User: What is the target, and where does the nanobody sit on it?

Target: MKNRLFVFISLLLCNCAAMTAQNKIDALVETCSSTGNTSFTSVVERDPATRKVKKVVKMLSITNNDVPKFRSAFESESGTGQYIVNSNNDSNSYMLITGDRHKTRIYMLEYRRNRDGSVTIIIK

Starting nanobody: QVQLVESGGGSVQAGGSLRLSCAASGQTSRIGSVGWFRQAPGKEREGVAALVLPDGTTYYADSVKGRFTVSLDNAKNTVYLQMNSLKPEDTALYYCAANNFPFVTVVAEILFDYWGQGTQVTVSA

A model of the two together, with the target as the first chain:
Amino acid sequence: MKNRLFVFISLLLCNCAAMTAQNKIDALVETCSSTGNTSFTSVVERDPATRKVKKVVKMLSITNNDVPKFRSAFESESGTGQYIVNSNNDSNSYMLITGDRHKTRIYMLEYRRNRDGSVTIIIK
Amino acid sequence: QVQLVESGGGSVQAGGSLRLSCAASGQTSRIGSVGWFRQAPGKEREGVAALVLPDGTTYYADSVKGRFTVSLDNAKNTVYLQMNSLKPEDTALYYCAANNFPFVTVVAEILFDYWGQGTQVTVSA
Repeated sequence: MKNRLFVFISLLLCNCAAMTAQNKIDALVETCSSTGNTSFTSVVERDPATRKVKKVVKMLSITNNDVPKFRSAFESESGTGQYIVNSNNDSNSYMLITGDRHKTRIYMLEYRRNRDGSVTIIIK
Repeated sequence: QVQLVESGGGSVQAGGSLRLSCAASGQTSRIGSVGWFRQAPGKEREGVAALVLPDGTTYYADSVKGRFTVSLDNAKNTVYLQMNSLKPEDTALYYCAANNFPFVTVVAEILFDYWGQGTQVTVSA
């Protein structure tokens, strides 16, 4: 009885931690990057002495048709961190800075009017 | 691994000019952007100018636009900040910084991973 309750609590904590580390922007980038027709780049920087990951940069090219999905995801996450929006007649950029005491996550959506855009995720 | 070394700081009277240099060494082929930042005593560090490699797009803070120019010498792996019409308000410790990805519209400190030690610029009235 105690052993089963302990296992349940451990599994619940693992699931909660995993879910809180991934937001709607992360999920949408993973979905779009797996389609095989997207330009997706992931660059990992490691500490040369310890080999630990210091920084990850993910860059995804998106079509104009995908821009509204990403804009909606950024807006829905805007309350989770520092949110900066710059827009004019021709160009738009959205930046969301989130994370905890251990990792900082920076999300950027950039696009021009009626053109393809990009999404960038920086984890450091 | 990228190392940055600033030089060219000094003292000048208001209205004068200075040119700062940021020499890069190490894995410089991975540099995506170079930025100039400054910190005056008692103030937060602020972005001044940036250069996106390789397309050459430049960005300037409103306070320096028209007076400062950033440029690149590929042969020397050196980025310059030409500062004209200097004002006492430009007095600060100036840093160059670099990252390994391009960016388009935001010059923010958090986007930069490699930093020089800074060079002092002092503008007297």

Model: It is a DUF5024 domain-containing protein from Xylanibacter caecicola, or possibly one domain of it. The site lies mostly on beta strands, mixing hydrophobic residues such as Met95, Ile106 and Ile122 with charged ones such as Lys55, Glu110 and Lys124. The starting nanobody meets it through CDR3, and numbering is sequential along each chain. Every structure and effect here is computed by comparing models, with nothing measured.

User: What does Thr57→Ser/Tyr59→His/Phe103→Tyr do to the starting nanobody?

Model: It is predicted to be beneficial and becomes the best design so far. Positions 57 and 59, in CDR2, have no stable contact before or after. In CDR3, Phe103 only grazes the target's Met108 and Glu110, whereas Tyr103 rests against its Ser118. That may explain the gain, but the three changes cannot be separated.

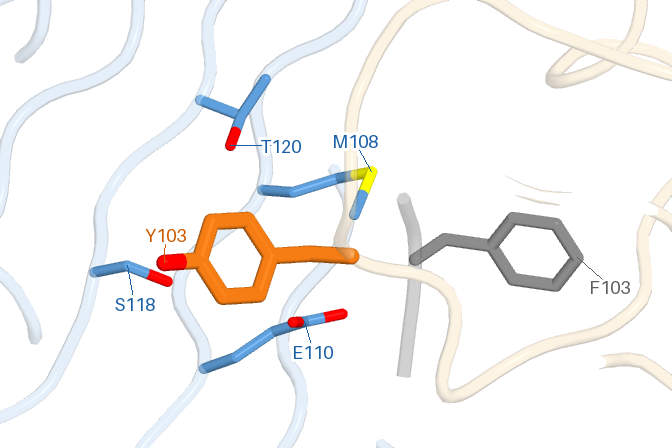
Phe103→Tyr, with the old side chain gray, the new one orange, and target Met108, Glu110, Ser118 and Thr120 blue. Throughout, dashed lines are the polar contacts of just the one model drawn; the text counts only contacts that most of the models share.

User: Building on that, what about Asn100→Tyr/Val104→His/Ile110→Tyr in CDR3?

Model: This variant is predicted to be very damaging, and no reliable pose emerges. Asn100 otherwise hydrogen-bonds to the target's Lys55, and Val104 brushes its Glu110. Ile110 lies against target Ile97 and Ile106, with a backbone hydrogen bond to Lys124. Three rings may be too bulky here, though none can be singled out.

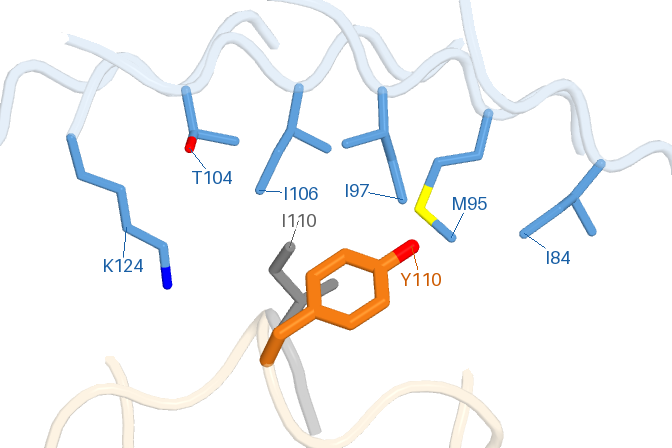
Ile110→Tyr laid onto the earlier design's pose, near target Ile97, Ile106 and Lys124.

User: And Phe101→Met/Thr105→Met/Asp113→Tyr?

Model: It is expected to reduce affinity sharply, and its placement is uncertain. In the best design so far, Phe101 covers the target's Val57 and Ile122, Thr105 hydrogen-bonds to Ser93 and Glu110, and Asp113 forms salt bridges with Lys55 and Lys124. Removing a ring, a hydroxyl and a charge together plausibly costs too much.

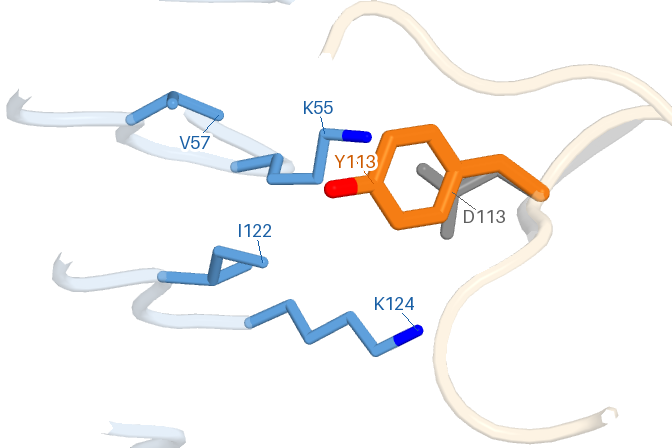
Asp113→Tyr laid onto the earlier design's pose, near target Lys55 and Lys124.

User: What happens with Asn99→Asp, also in CDR3?

Model: The change is predicted to be helpful and is carried forward. Asn99 has no lasting contact, but the similarly sized, negative Asp99 forms a salt bridge with the target's Lys55, the likely source of the gain. Its neighbors adjust: Asn100 and Asp113 give up a hydrogen bond and packing with that lysine, respectively. Phe101 trades target Ile122 for Val43 and Lys55, while Tyr103 takes over Ile122.

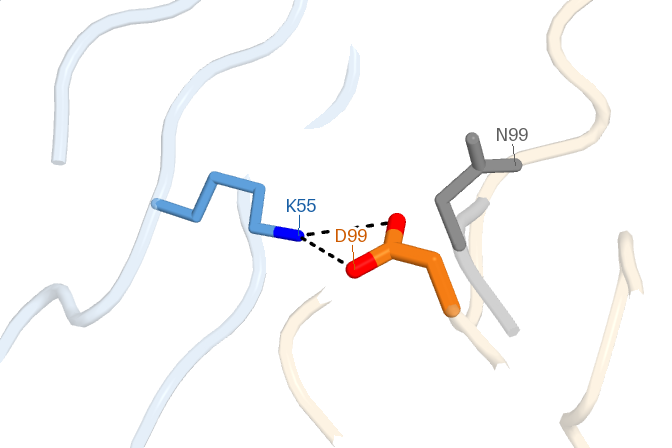
Asn99→Asp beside target Lys55.

User: How does Thr105→Gly fare?

Model: It is predicted to be deleterious, so threonine stays. Thr105 hydrogen-bonds to the target's Glu110, which glycine hardly reaches. Phe101 also moves from target Val43 and Lys55 to Met59. With these neighbors, the loop may need that hydrogen bond to hold its position.

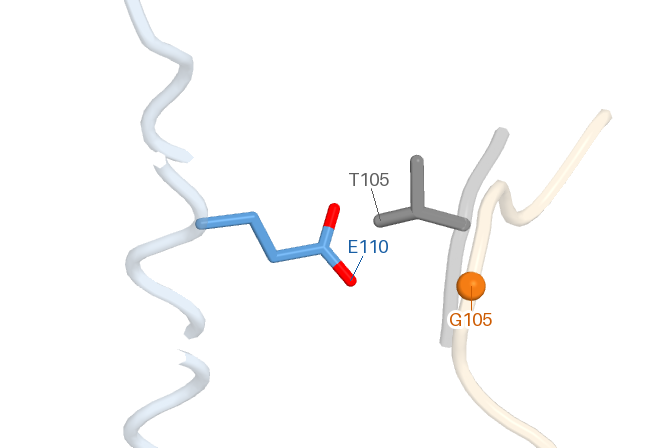
Thr105→Gly beside target Glu110.

User: What about Tyr114→Ala, at the end of CDR3?

Model: Alanine is expected to reduce affinity. Tyr114 only skims the target's Lys54, and Ala114 has no stable contact. So small a loss hardly explains the result; perhaps the ring supports the loop itself.

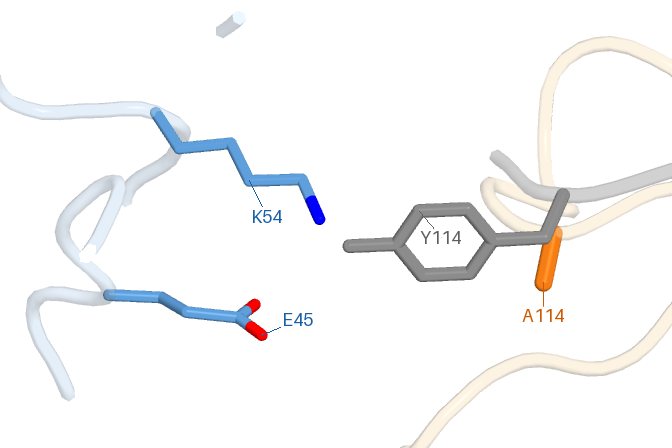
Tyr114→Ala near target Glu45 and Lys54.

User: And Val104→Tyr?

Model: This is predicted to be neutral and is not kept. Val104 has no consistent contact in this design. Tyr104 makes a backbone hydrogen bond with the target's Glu110, and Thr105 gains contact with its Arg112. The ring evidently fits, but the added contacts bring no clear benefit.

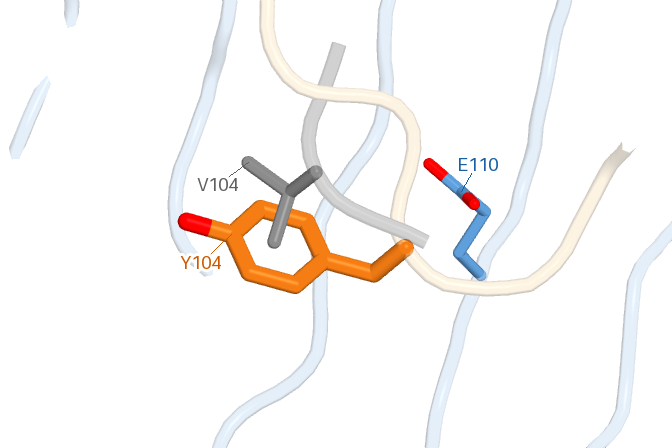
Val104→Tyr beside target Glu110.

User: What comes of Val106→Ile/Leu111→Asn/Tyr114→His?

Model: The combination is predicted to be very harmful, leaving no dependable pose. Val106 normally lies against the target's Glu110 with a backbone hydrogen bond, Leu111 rests on Met108, and Tyr114 grazes Lys54. Polar asparagine seems a poor partner for a methionine, but the other two changes may contribute.

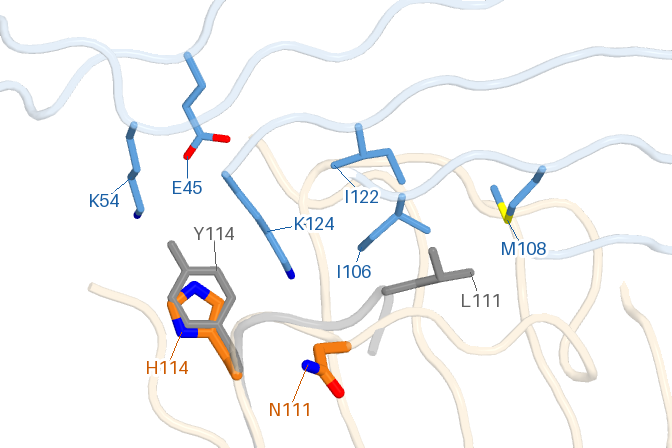
Leu111→Asn/Tyr114→His laid onto the earlier design's pose, near target Lys54, Ile106 and Met108.

User: What does His59→Tyr do, restoring the original CDR2 residue?

Model: It is predicted to be harmless, with no real gain, so histidine remains. Neither side chain makes steady contact with the target, which probably leaves little to distinguish them.

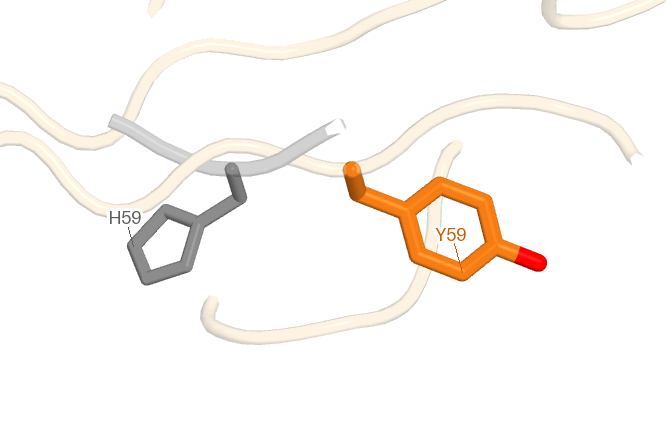
His59→Tyr, with no target residue close enough to be drawn.

User: And Val104→Tyr/Thr105→Gly/Ala108→Val together?

Model: This variant is predicted to be advantageous and becomes the best design so far. Where Val104 has no stable contact, Tyr104 lies against the target's Glu110 and makes a backbone hydrogen bond with it. Gly105 replaces threonine's bond to that glutamate with a backbone one. Val108, like alanine, sits on target Met95, but offers more hydrophobic surface.

Separately, the tyrosine is predicted to be neutral and the glycine deleterious. Glycine's flexibility may let the ring settle, or valine may supply the gain, since it is never tried alone.

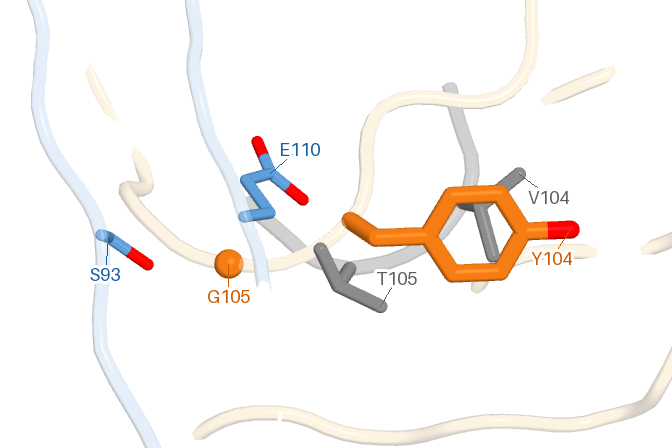
Val104→Tyr/Thr105→Gly near target Ser93 and Glu110.

User: What does His59→Tyr do in this design?

Model: Here it is expected to enhance affinity greatly, and it is kept. His59 has no steady contact, but Tyr59 rests against the target's Glu110 and hydrogen-bonds to it, a good use of a hydroxyl beside a carboxylate. The same change is predicted to be neutral before the three CDR3 changes, so the altered loop probably brings Glu110 within the longer side chain's reach.

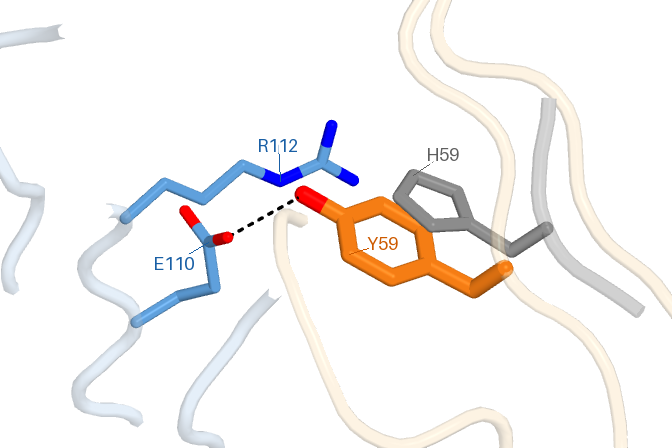
His59→Tyr near target Glu110 and Arg112.

User: How about Leu111→Phe?

Model: Phenylalanine is predicted to be very damaging. Leu111 nestles among the target's Met95, Ile106 and Met108. Phe111 keeps only Met108 of these, reaching Thr120 and Ile122 instead, and the pose shifts. Phe101 and Tyr103 lose contact with target Lys55, and Pro102 with Met59. New contacts from Phe101 to Thr41 and Ile110 to Ile97 do not compensate. The spot appears to need leucine's shape as well as its hydrophobicity.

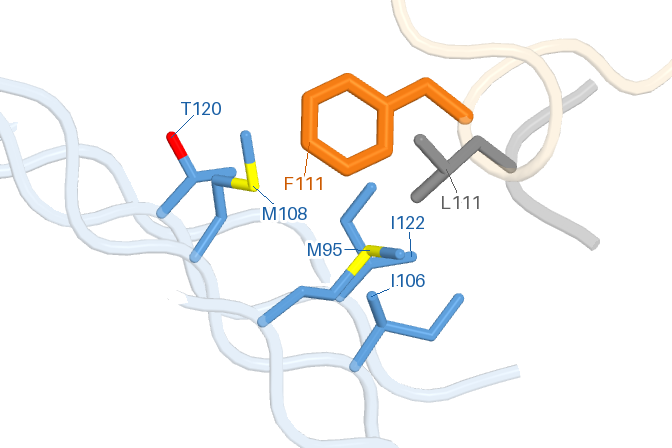
Leu111→Phe among target Met95, Ile106, Met108, Thr120 and Ile122.

User: What about Asn100→Arg/Tyr103→Trp/Ile110→Leu?

Model: A large drop in affinity is predicted. Asn100 hydrogen-bonds to the target's Glu45, while Arg100 merely brushes Val43. Trp103 retains tyrosine's packing on Met108, Thr120 and Ile122 but loses its hydrogen bond to Lys55. Leu110 keeps the backbone bond to Lys124 but moves from Ile106 to Ile97. Pro102, Tyr104 and Val106 also lose packing, and the cost cannot be pinned on one change.

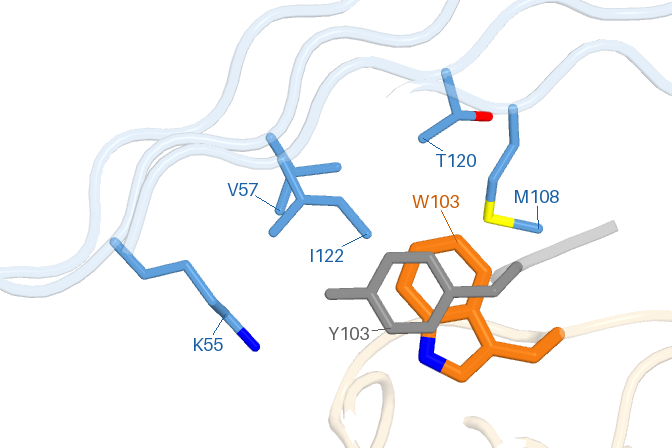
Tyr103→Trp near target Lys55, Met108, Thr120 and Ile122.

User: And Phe101→Glu?

Model: It is expected to reduce affinity severely. The Phe101 ring spans the target's Val43, Lys55, Val57 and Met59, and glutamate keeps only Val57. Asn100 also loses its bond to Glu45, and Val106 its contact with Ser93. Despite the nearby lysine, this patch is largely hydrophobic and probably suits a charge poorly.

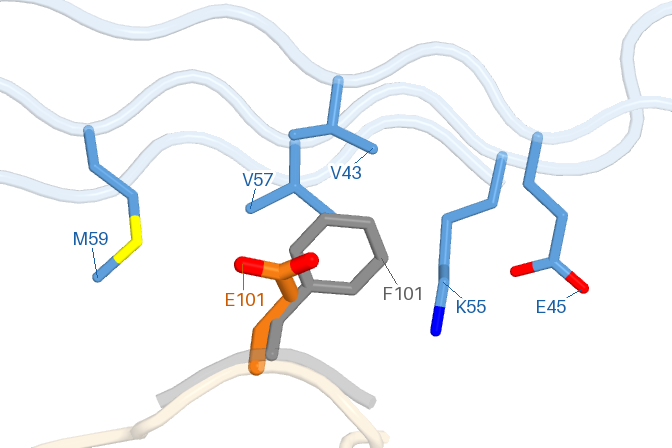
Phe101→Glu near target Val43, Glu45, Lys55, Val57 and Met59.

User: What is the effect of Asp55→Pro in the nanobody's CDR2?

Model: Proline is predicted to be harmful. Neither residue holds a contact with the target, so the contacts offer no explanation. Proline's restricted backbone might distort CDR2.

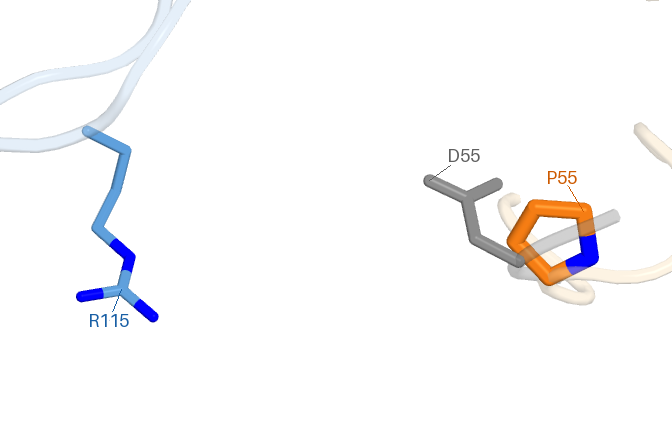
Asp55→Pro near target Arg115.

User: How does Tyr59→Asp/Asp99→Tyr/Tyr103→Arg turn out?

Model: It is predicted to be strongly deleterious, with no trustworthy pose. It removes Tyr59's bond to the target's Glu110, Asp99's salt bridge to Lys55, and Tyr103's packing and bond to that lysine. It could also put like charges together, Asp59 by Glu110 and Arg103 by Lys55, though these effects cannot be disentangled.

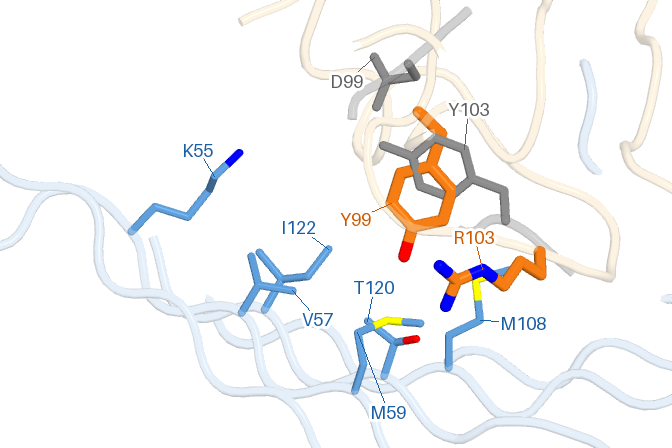
Asp99→Tyr/Tyr103→Arg near target Lys55, Met108, Thr120 and Ile122.

User: And Tyr103→Trp alone?

Model: By itself, tryptophan is predicted to be very harmful. It keeps the target's Thr120 and Ile122, trades Met108 for Val57, and loses the hydrogen bond to Lys55. The pose shifts, pulling Phe101 off Lys55, Pro102 off Met59 and Tyr104 off Glu110. Both tryptophan variants lose the lysine bond, suggesting that tyrosine's hydroxyl and smaller ring matter.

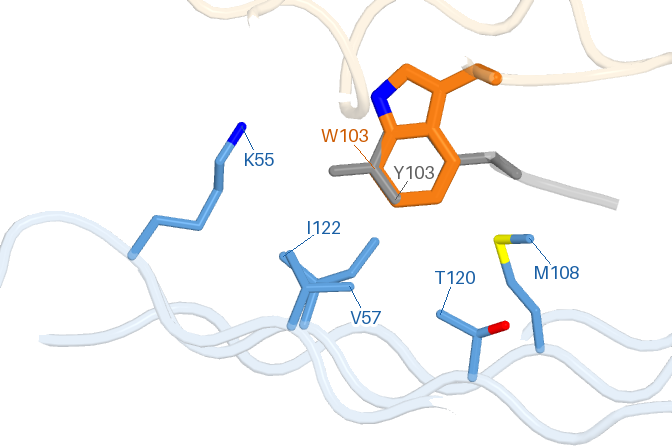
Tyr103→Trp near target Lys55, Val57, Met108, Thr120 and Ile122.

User: Which design is best overall?

Model: It is the one carrying Thr57→Ser/Asn99→Asp/Phe103→Tyr/Val104→Tyr/Thr105→Gly/Ala108→Val, with Tyr59 restored. Its interface is modelled with confidence, and its predicted affinity is far above that of the start.

Final nanobody: QVQLVESGGGSVQAGGSLRLSCAASGQTSRIGSVGWFRQAPGKEREGVAALVLPDGSTYYADSVKGRFTVSLDNAKNTVYLQMNSLKPEDTALYYCAADNFPYYGVVVEILFDYWGQGTQVTVSA

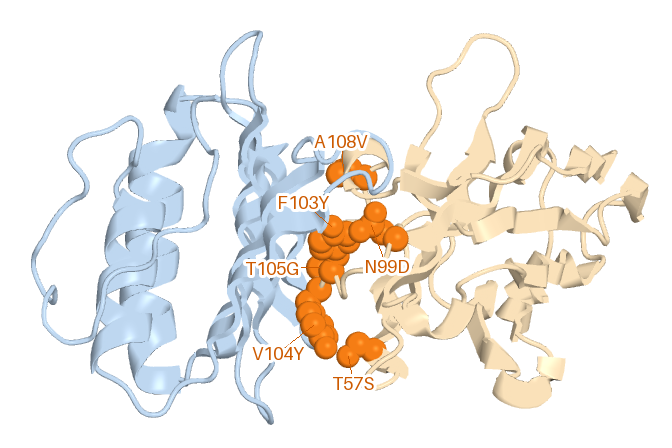
The whole final complex, with the target pale blue, the nanobody pale orange, and side chains that differ from the start as orange spheres.

User: So what does this target want from a binder?

Model: The predictions favor a CDR3 that lays well-fitted hydrophobic side chains across the strands. Phe101 covers the target's Val43, Val57 and Met59, while Tyr103 covers Met108, Thr120 and Ile122 and hydrogen-bonds to Lys55. Aliphatic residues at binder positions 106, 108, 110 and 111 fill the area around target Ile84, Met95, Ile106 and Met108.

Among the polar contacts, they favor acidic Asp99 and Asp113 facing the target's lysines, and Asn100 at its Glu45. Target Glu110 is best met by Tyr59 and Tyr104, in a design that also carries Gly105 and Val108.

They disfavor larger rings at binder positions 103 and 111, glutamate at 101, proline at 55, alanine at 114, and glycine at 105 without its accompanying changes.